The target was a histone deacetylase from Actinomycetota, or possibly one domain of it: MSHELVWYVAYGSNLAADRMLAYLVGGGGDRPWGHHRGAADPTPPRDDRRVVVPHPVFFGGHSRRWGGGCCFCPAEPPPDGALPVVGRAWLMTRGQLSDVVAQENGAETSAVALPDPLPGPGEAVHVLDGWIDLLLGMDPADGHPSVTLGSTNPPPPGPPSPTYRAVLATGMAEMGLTPDEAETHLVDLDRR

The starting design was a 64-residue minibinder: MRRRRISAEDFLRFLREEAKKGIVDSEVVKAYERWPRRFGLSSESLSFLRRRYSEYLGVTFELE

The predicted pose of the binder on its target:
């Protein structure tokens, strides 16, 4: 159960490998995102792949960590004609995912309980209180479930800081997107 | 806090030995080998990763 492998799908700053690693290994106080506690199991993700996030991700709110808006994923499907949302799936254990989720809302006293089974495509399960509160199911891949984090009531749109945009661009470059493709995607998220 | 560190080579050798015994999953060893090469890690980040993983396995490193 805790060793079951799962695709954790990122669409925000966790698109970038160094950023994602901080959620597992911890540290990072000298990086733009600051310090993270990490997971109990600090093993780096076993694999990664580019995916499409089937939700209307946008920049919203104001993050103290980032100094501007950051990505939020509503539970509804994208509107007709919407450009695809770039995501990156990271292969990790169910136990690692639970620790990653716990760090999103700064829970000190307990690990987040994840549903068993994990939600499938089109399903949403409430797992946290706060801005990020949902676990959203996506299409499985390579025999493993895929999930992302979402929001029942995301904050209003708000522009991202240059630092936040740069981290997303780094992740997209790592996935092989050209600078033009990355800029197109970032502009699209900012227009929503 | 001052901490001794073991070399990346020594730590990988240790992980491989534990995997031969069935104590560490071979996929964990592969992940630890692949990540620094694929994404690059500073020597400080690599030392931190080694320390964190040693704590996870219940192994105590000596200060060097």
């Amino acid at each position: 159960m805790s060793h079951e492998l799962v695709w954790y799908v990122a669409y925000g700053s966790n698109l970038a490998a160094d950023r994602m690693l901080a959620y597992l290994v911890g540290g990072g106080g000298d990086r733009p995102w600051g310090h993270h506690r990490g997971a109990a199991d600090p093993t780096p993700p076993r694999d990664d792949r580019r995916v499409v996030v089937p939700h209307p991700v946008f920049f919203g709110g104001h993050s103290r960590r980032w100094g501007g808006g950051c990505c939020f994923c509503p539970a509804e499907p994208p509107p007709d004609g919407a450009l695809p949302v770039v995501g990156r799936a990271w292969l990790m254990t169910r136990g690692q995912l639970s620790d990653v989720v716990a760090q999103e809302n700064g829970a000190e006293t307990s690990a987040v309980a994840l549903p068993d089974p994990l939600p499938g495509p089109g399903e949403a399960v409430h797992v946290l209180d706060g801005w990020i509160d949902l676990l959203l199911g996506m299409d499985p891949a390579d025999g493993h479930p895929s999930v992302t984090l979402g929001s029942t009531n995301p904050p209003p749109p708000g522009p991202p800081s240059p630092t936040y945009r740069a981290v997303l661009a780094t992740g997209m470059a790592e996935m092989g997107l050209t600078p033009d493709e990355a800029e197109t995607h970032l502009v699209d998220l900012d227009r929503r | 806090m001052r901490r001794r560190r073991i070399s990346a080579e020594d730590f990988l050798r240790f992980l491989r030995e534990e995997a031969k015994k069935g104590i560490v999953d071979s996929e964990v060893v592969k992940a630890y080998e692949r990540w620094p090469r694929r994404f690059g890690l500073s020597s400080e980040s690599l030392s931190f990763l080694r320390r964190r993983y040693s704590e996870y396995l219940g192994v105590t490193f000596e200060l060097e």

The site on the target combined a helix carrying Ala17, Leu21 and Val25, a loop running through Ala39 to Pro45, and strands bearing Arg46, Asp47, Asp48, Arg88 and Trp90. The binder faced it with its second and third helices and the loop between them. All structures and binding outcomes here were computed, not measured.

## Round 1: Positions 35, 38, 48 and 53

Trp35Phe + Arg38Lys + Phe48Ile + Tyr53Trp likely favored complex formation, and became the running best. In the second helix, Phe35 kept tryptophan's contacts with the target's Ala17, Leu21, Pro44, Pro45 and Trp90. Lys38 preserved the salt bridge to Asp48 without arginine's closeness to the target's positive Arg88.

In the third helix, Ile48 held the target's Val25 but let go of Gly26 and Gly27, while Trp53 still lay against Pro42 and Thr43. The binder's Arg34 also gained a salt bridge to Asp47, and its Phe39 reached Arg88. No single mutation could be credited.

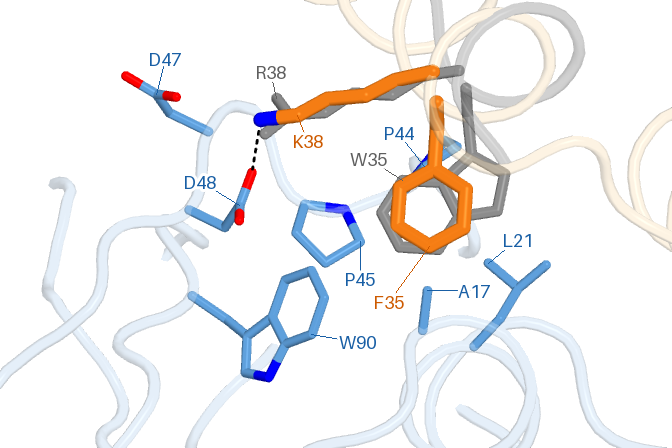
Trp35Phe and Arg38Lys near the target's Leu21, Asp48 and Trp90, with old side chains gray, new ones orange and target residues blue. Only one of the repeated predictions is pictured each time, with dashes for its possible hydrogen bonds; the text counts only contacts that most of the models share.

## Round 2: Isoleucine at 35

If I had to sum up the prediction for Phe35Ile, it'd be "much worse." The ring had nestled among the target's Ala17, Leu21, Pro44, Pro45 and Trp90, and without it no reliable binding arrangement emerged. A shorter, branched side chain probably could not span that greasy patch.

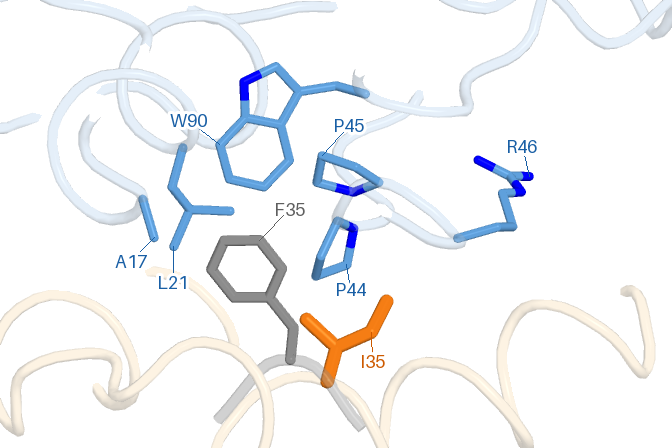
Phe35Ile beside the target's Leu21, Pro44 and Trp90.

## Round 3: Lysine at 34

The Arg34Lys variant was predicted to bind less tightly than the running best. Arginine had formed salt bridges with the target's Asp47 and Asp48, whereas the lysine variant could not be placed with confidence. Charge alone seemed insufficient, perhaps because arginine's broad tip can engage neighboring carboxylates together.

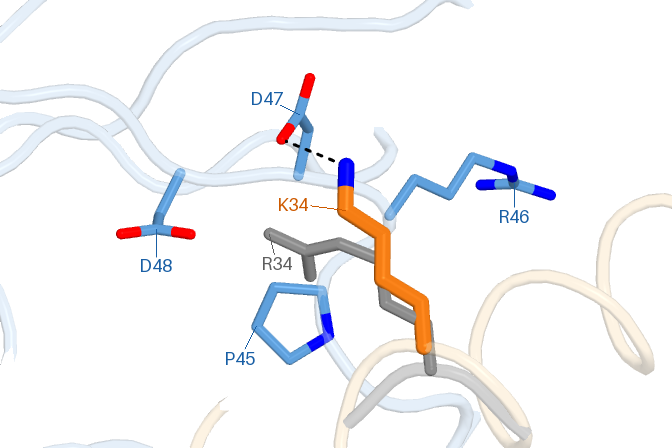
Arg34Lys with the target's Asp47 and Asp48.

## Round 4: Tyrosine at 35

The short version for Phe35Tyr: likely much worse binding. Phenylalanine's snug fit gave way to an uncertain complex. The only addition was a hydroxyl, which may have been awkward to bury among the target's nonpolar side chains.

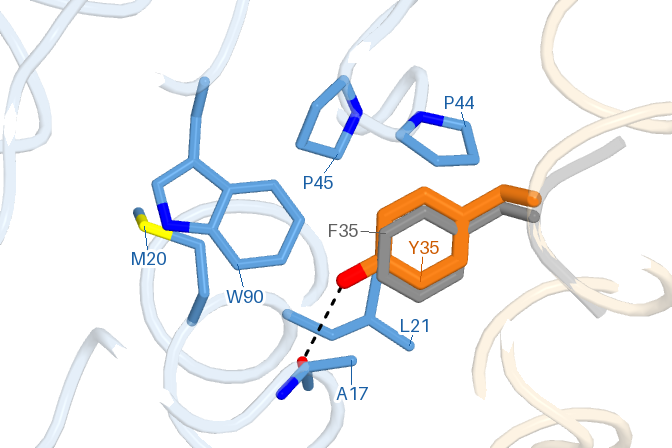
Phe35Tyr among the target's Ala17, Leu21 and Pro45.

## Round 5: Serine at 41

When Leu41Ser was introduced, the modelled complex was weaker. This leucine, in the binder's connecting loop, had rested against the target's Asp18. Serine, probably too small to reach, made no lasting contact, and the binder's Phe39 lost touch with Arg88.

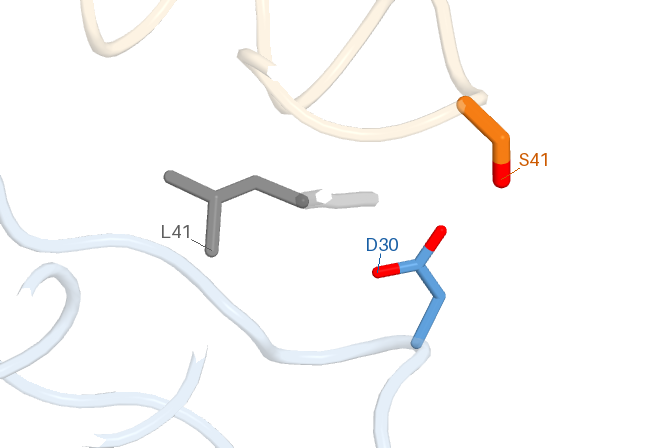
Leu41Ser near the target's Asp30, with the old binder laid onto the new pose.

## Round 6: Methionine at 41

Leu41Met likely favored complex formation by a wide margin, and became the running best. Where leucine had met the target's charged Asp18, methionine met Leu21, plausibly a better partner for a flexible, greasy chain.

Other contacts shifted too. The binder's Tyr32 settled against Thr43 and Pro44, and its Glu44 hydrogen-bonded to the backbone of Gly28. In exchange, the binder's Phe35 left Trp90, Leu49 left Pro44, and Ser45 lost a hydrogen bond to Asp18.

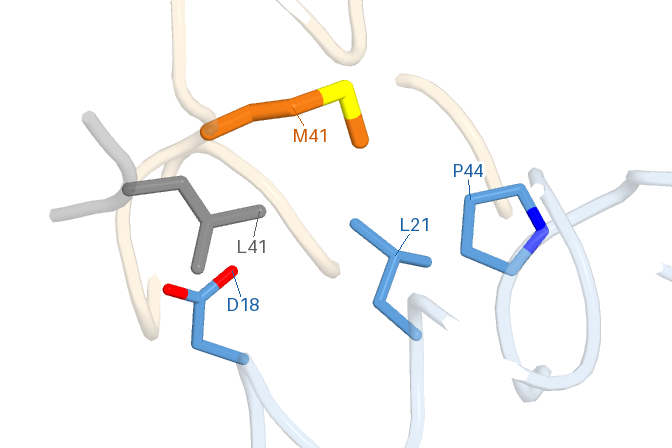
Leu41Met with the target's Asp18, Leu21 and Pro44.

## Round 7: Tyrosine at 35, alongside Met41

In a word or two, the forecast for Phe35Tyr on this background was "far worse." Tyrosine retained the ring's contacts with the target's Leu21, Pro44 and Pro45, and traded packing against Ala17 for a hydrogen bond to its backbone. That bond apparently did not repay the cost of burying a hydroxyl.

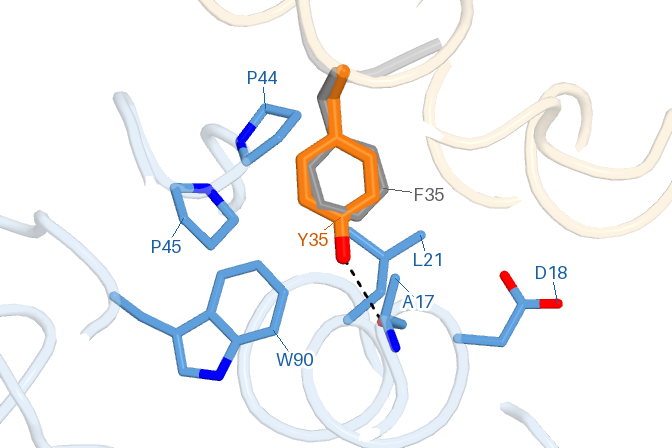
Phe35Tyr beside the target's Ala17, Leu21 and Pro44.

## Round 8: Leucine at 31

The Ala31Leu variant was expected to bind far less tightly than the running best. Both side chains touched the target's Arg46, but with leucine, the binder's Tyr32 came off Thr43 and Pro44, and its Arg34 stopped packing against Asp47. The extra bulk may have nudged the second helix aside, despite gains such as a salt bridge from the binder's Lys38 to Asp47.

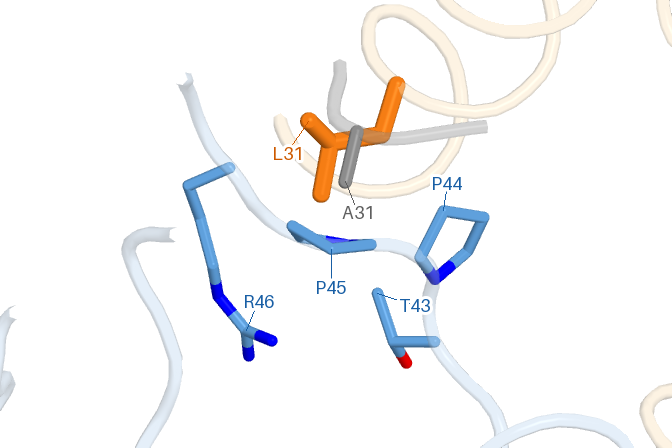
Ala31Leu near the target's Thr43 and Arg46.

## Round 9: Glutamine at 34

The upshot for Arg34Gln: likely worse binding. Neutral glutamine gave up the salt bridges to the target's Asp47 and Asp48 and merely grazed Arg46. As with lysine, the acidic pair seemed to miss arginine's broad, charged tip.

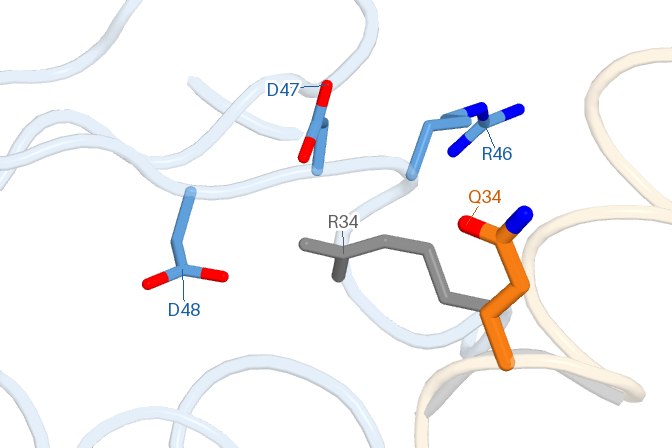
Arg34Gln with the target's Arg46, Asp47 and Asp48.

## Round 10: Isoleucine at 39

With Phe39Ile, the computed complex was much weaker. At the end of the second helix, phenylalanine had covered the target's Ala17, Asp48, Arg88 and Trp90, while isoleucine reached only Ala17 and Trp90. Contacts also shuffled elsewhere, with new hydrogen bonds to Asp18 but none left to Gly28. A flat ring probably suited the arginine and tryptophan surfaces better.

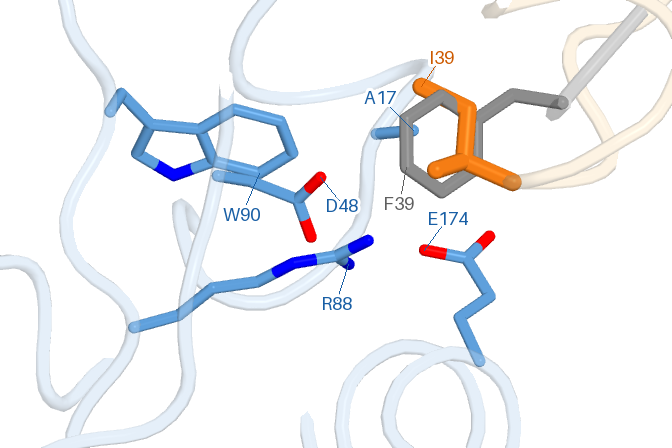
Phe39Ile near the target's Ala17, Arg88 and Trp90.

## Round 11: Aspartate at 39

Phe39Asp likely disfavored complex formation, and strongly. Aspartate kept none of the ring's contacts. The binder's Lys38 also lost its salt bridge, and Met41 parted from Leu21. A short acid presumably made a poor cover for Trp90 and an unwelcome neighbor for the target's Asp48.

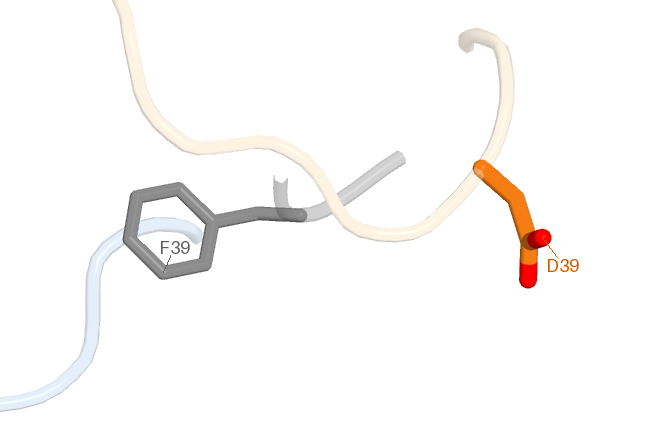
Phe39Asp, with the old binder laid onto the new pose and no target residue close enough to draw.

## Round 12: Positions 28, 32, 41 and 52

I'd sum up the prediction for Val28Tyr + Tyr32Leu + Met41Tyr + Arg52Leu as "much worse." No dependable arrangement was found. Val28 had only brushed the target, but Tyr32 and Met41 had supplied packing, and Arg52 had hydrogen-bonded to the backbone of the target's Ala39 and Ala40, which leucine's side chain cannot do. The blame could not be divided.

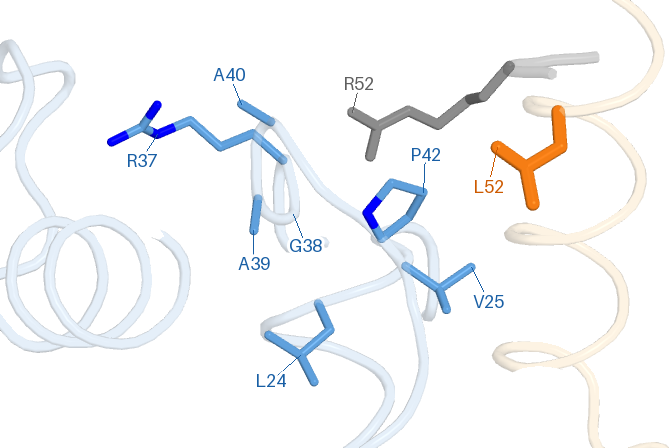
Arg52Leu near the target's Ala39, Ala40 and Pro42, with the variant laid onto the earlier design's pose.

## Round 13: Histidine at 38

The Lys38His variant was predicted to bind much less tightly than the running best. Lysine's salt bridge to the target's Asp48 vanished, and histidine found no stable partner. Shorter and mostly uncharged, it probably lacked what both lysine and arginine had offered.

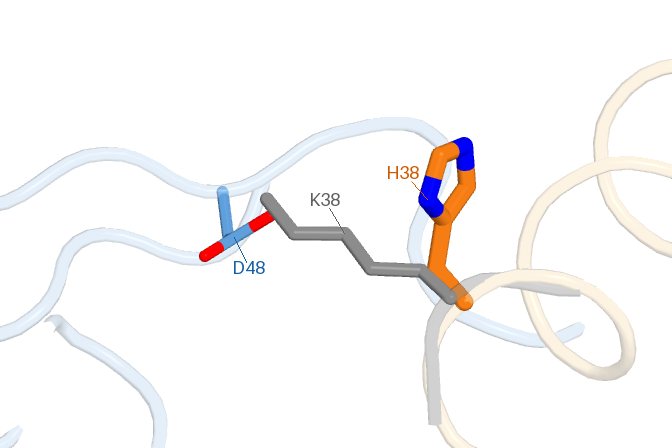
Lys38His with the target's Asp48.

## Round 14: Positions 35, 39, 41 and 44

The short version for Phe35Leu + Phe39Tyr + Met41Gln + Glu44Ser: likely far worse binding. These mutations altered the binder's main nonpolar contacts around the target's Ala17 and Leu21, along with its hydrogen-bond partner for Gly28. The resulting complex was too uncertain to reveal which mattered most.

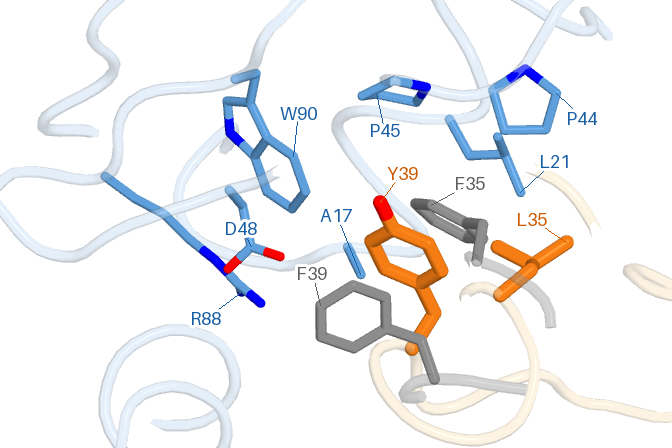
Phe39Tyr and Phe35Leu near the target's Ala17, Leu21 and Trp90.

## Round 15: Phenylalanine at 45

When Ser45Phe was introduced, the predicted complex was weaker. Serine, in the third helix, had only skimmed the target's Leu21 and Val25, while phenylalanine pressed against both and Ala22. This added packing left the loss unexplained.

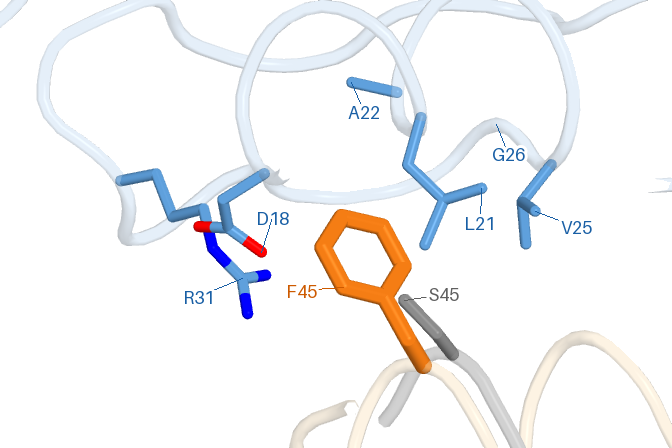
Ser45Phe against the target's Leu21, Ala22 and Val25.

## Round 16: Positions 34, 35, 41 and 52

Arg34Trp + Phe35Asn + Met41Leu + Arg52Lys likely disfavored complex formation heavily. The set removed the arginine serving the target's Asp47 and Asp48, made position 35 polar, undid the methionine and replaced the arginine at the target's loop. No trustworthy placement remained, and no mutation could be singled out.

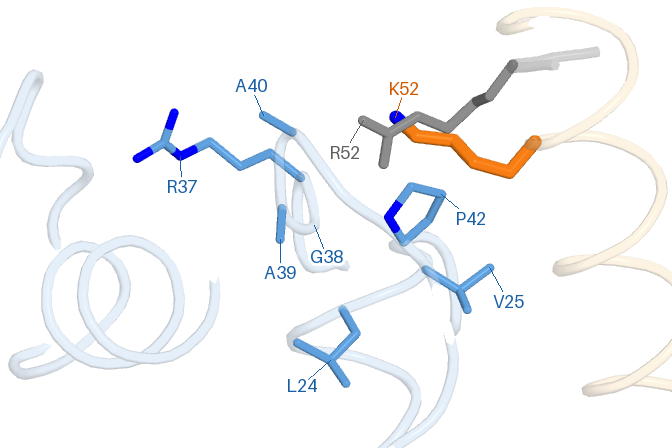
Arg52Lys near the target's Ala39, Ala40 and Pro42.

## Round 17: Histidine at 32

In a word, the prediction for Tyr32His was "better," and it became the running best. Histidine, in the second helix, lay against the target's Thr43 and Pro44 just as tyrosine had. The smaller ring may have fitted more comfortably, but the contacts did not show why.

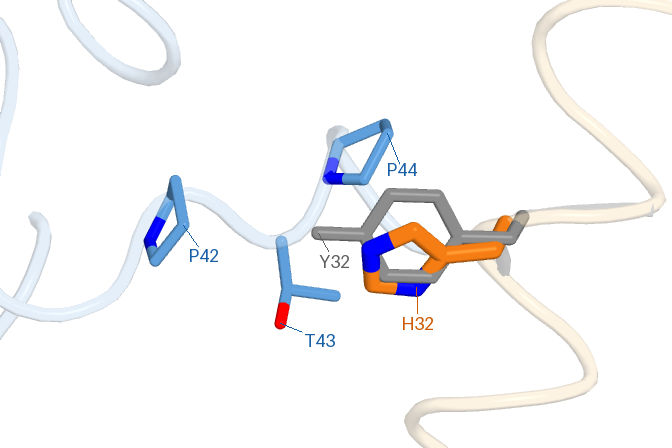
Tyr32His beside the target's Thr43 and Pro44.

## What this target wants

The best design overall carried Tyr32His + Trp35Phe + Arg38Lys + Leu41Met + Phe48Ile + Tyr53Trp: MRRRRISAEDFLRFLREEAKKGIVDSEVVKAHERFPRKFGMSSESLSILRRRWSEYLGVTFELE

It was predicted to bind far better than the start, with a confidently modelled interface.

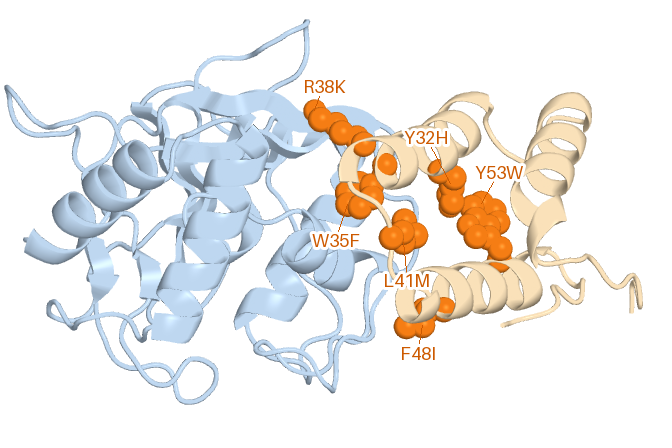
The whole final complex, with the target pale blue, the binder pale orange and side chains that differ from the start as orange spheres.

The predictions favored a nonpolar core on the binder: Phe35 against the target's Ala17, Leu21, Pro44 and Pro45, Phe39 over Arg88 and Trp90, and Met41 on Leu21. Beside it, they favored long, positive side chains facing the target's Asp47 and Asp48, with arginine at 34 and lysine at 38. Position 31 did better small, and position 32 with histidine's compact ring.

In the binder's third helix, Ile48 and Leu49 covered the target's Val25, while Glu44 and Arg52 hydrogen-bonded to loop backbone, though none of these was tested alone.

The models argued against isoleucine in place of either core ring, a hydroxyl on ring 35, an acid at 39, serine at 41, lost charge at 34 or 38, and extra bulk at 31 or 45.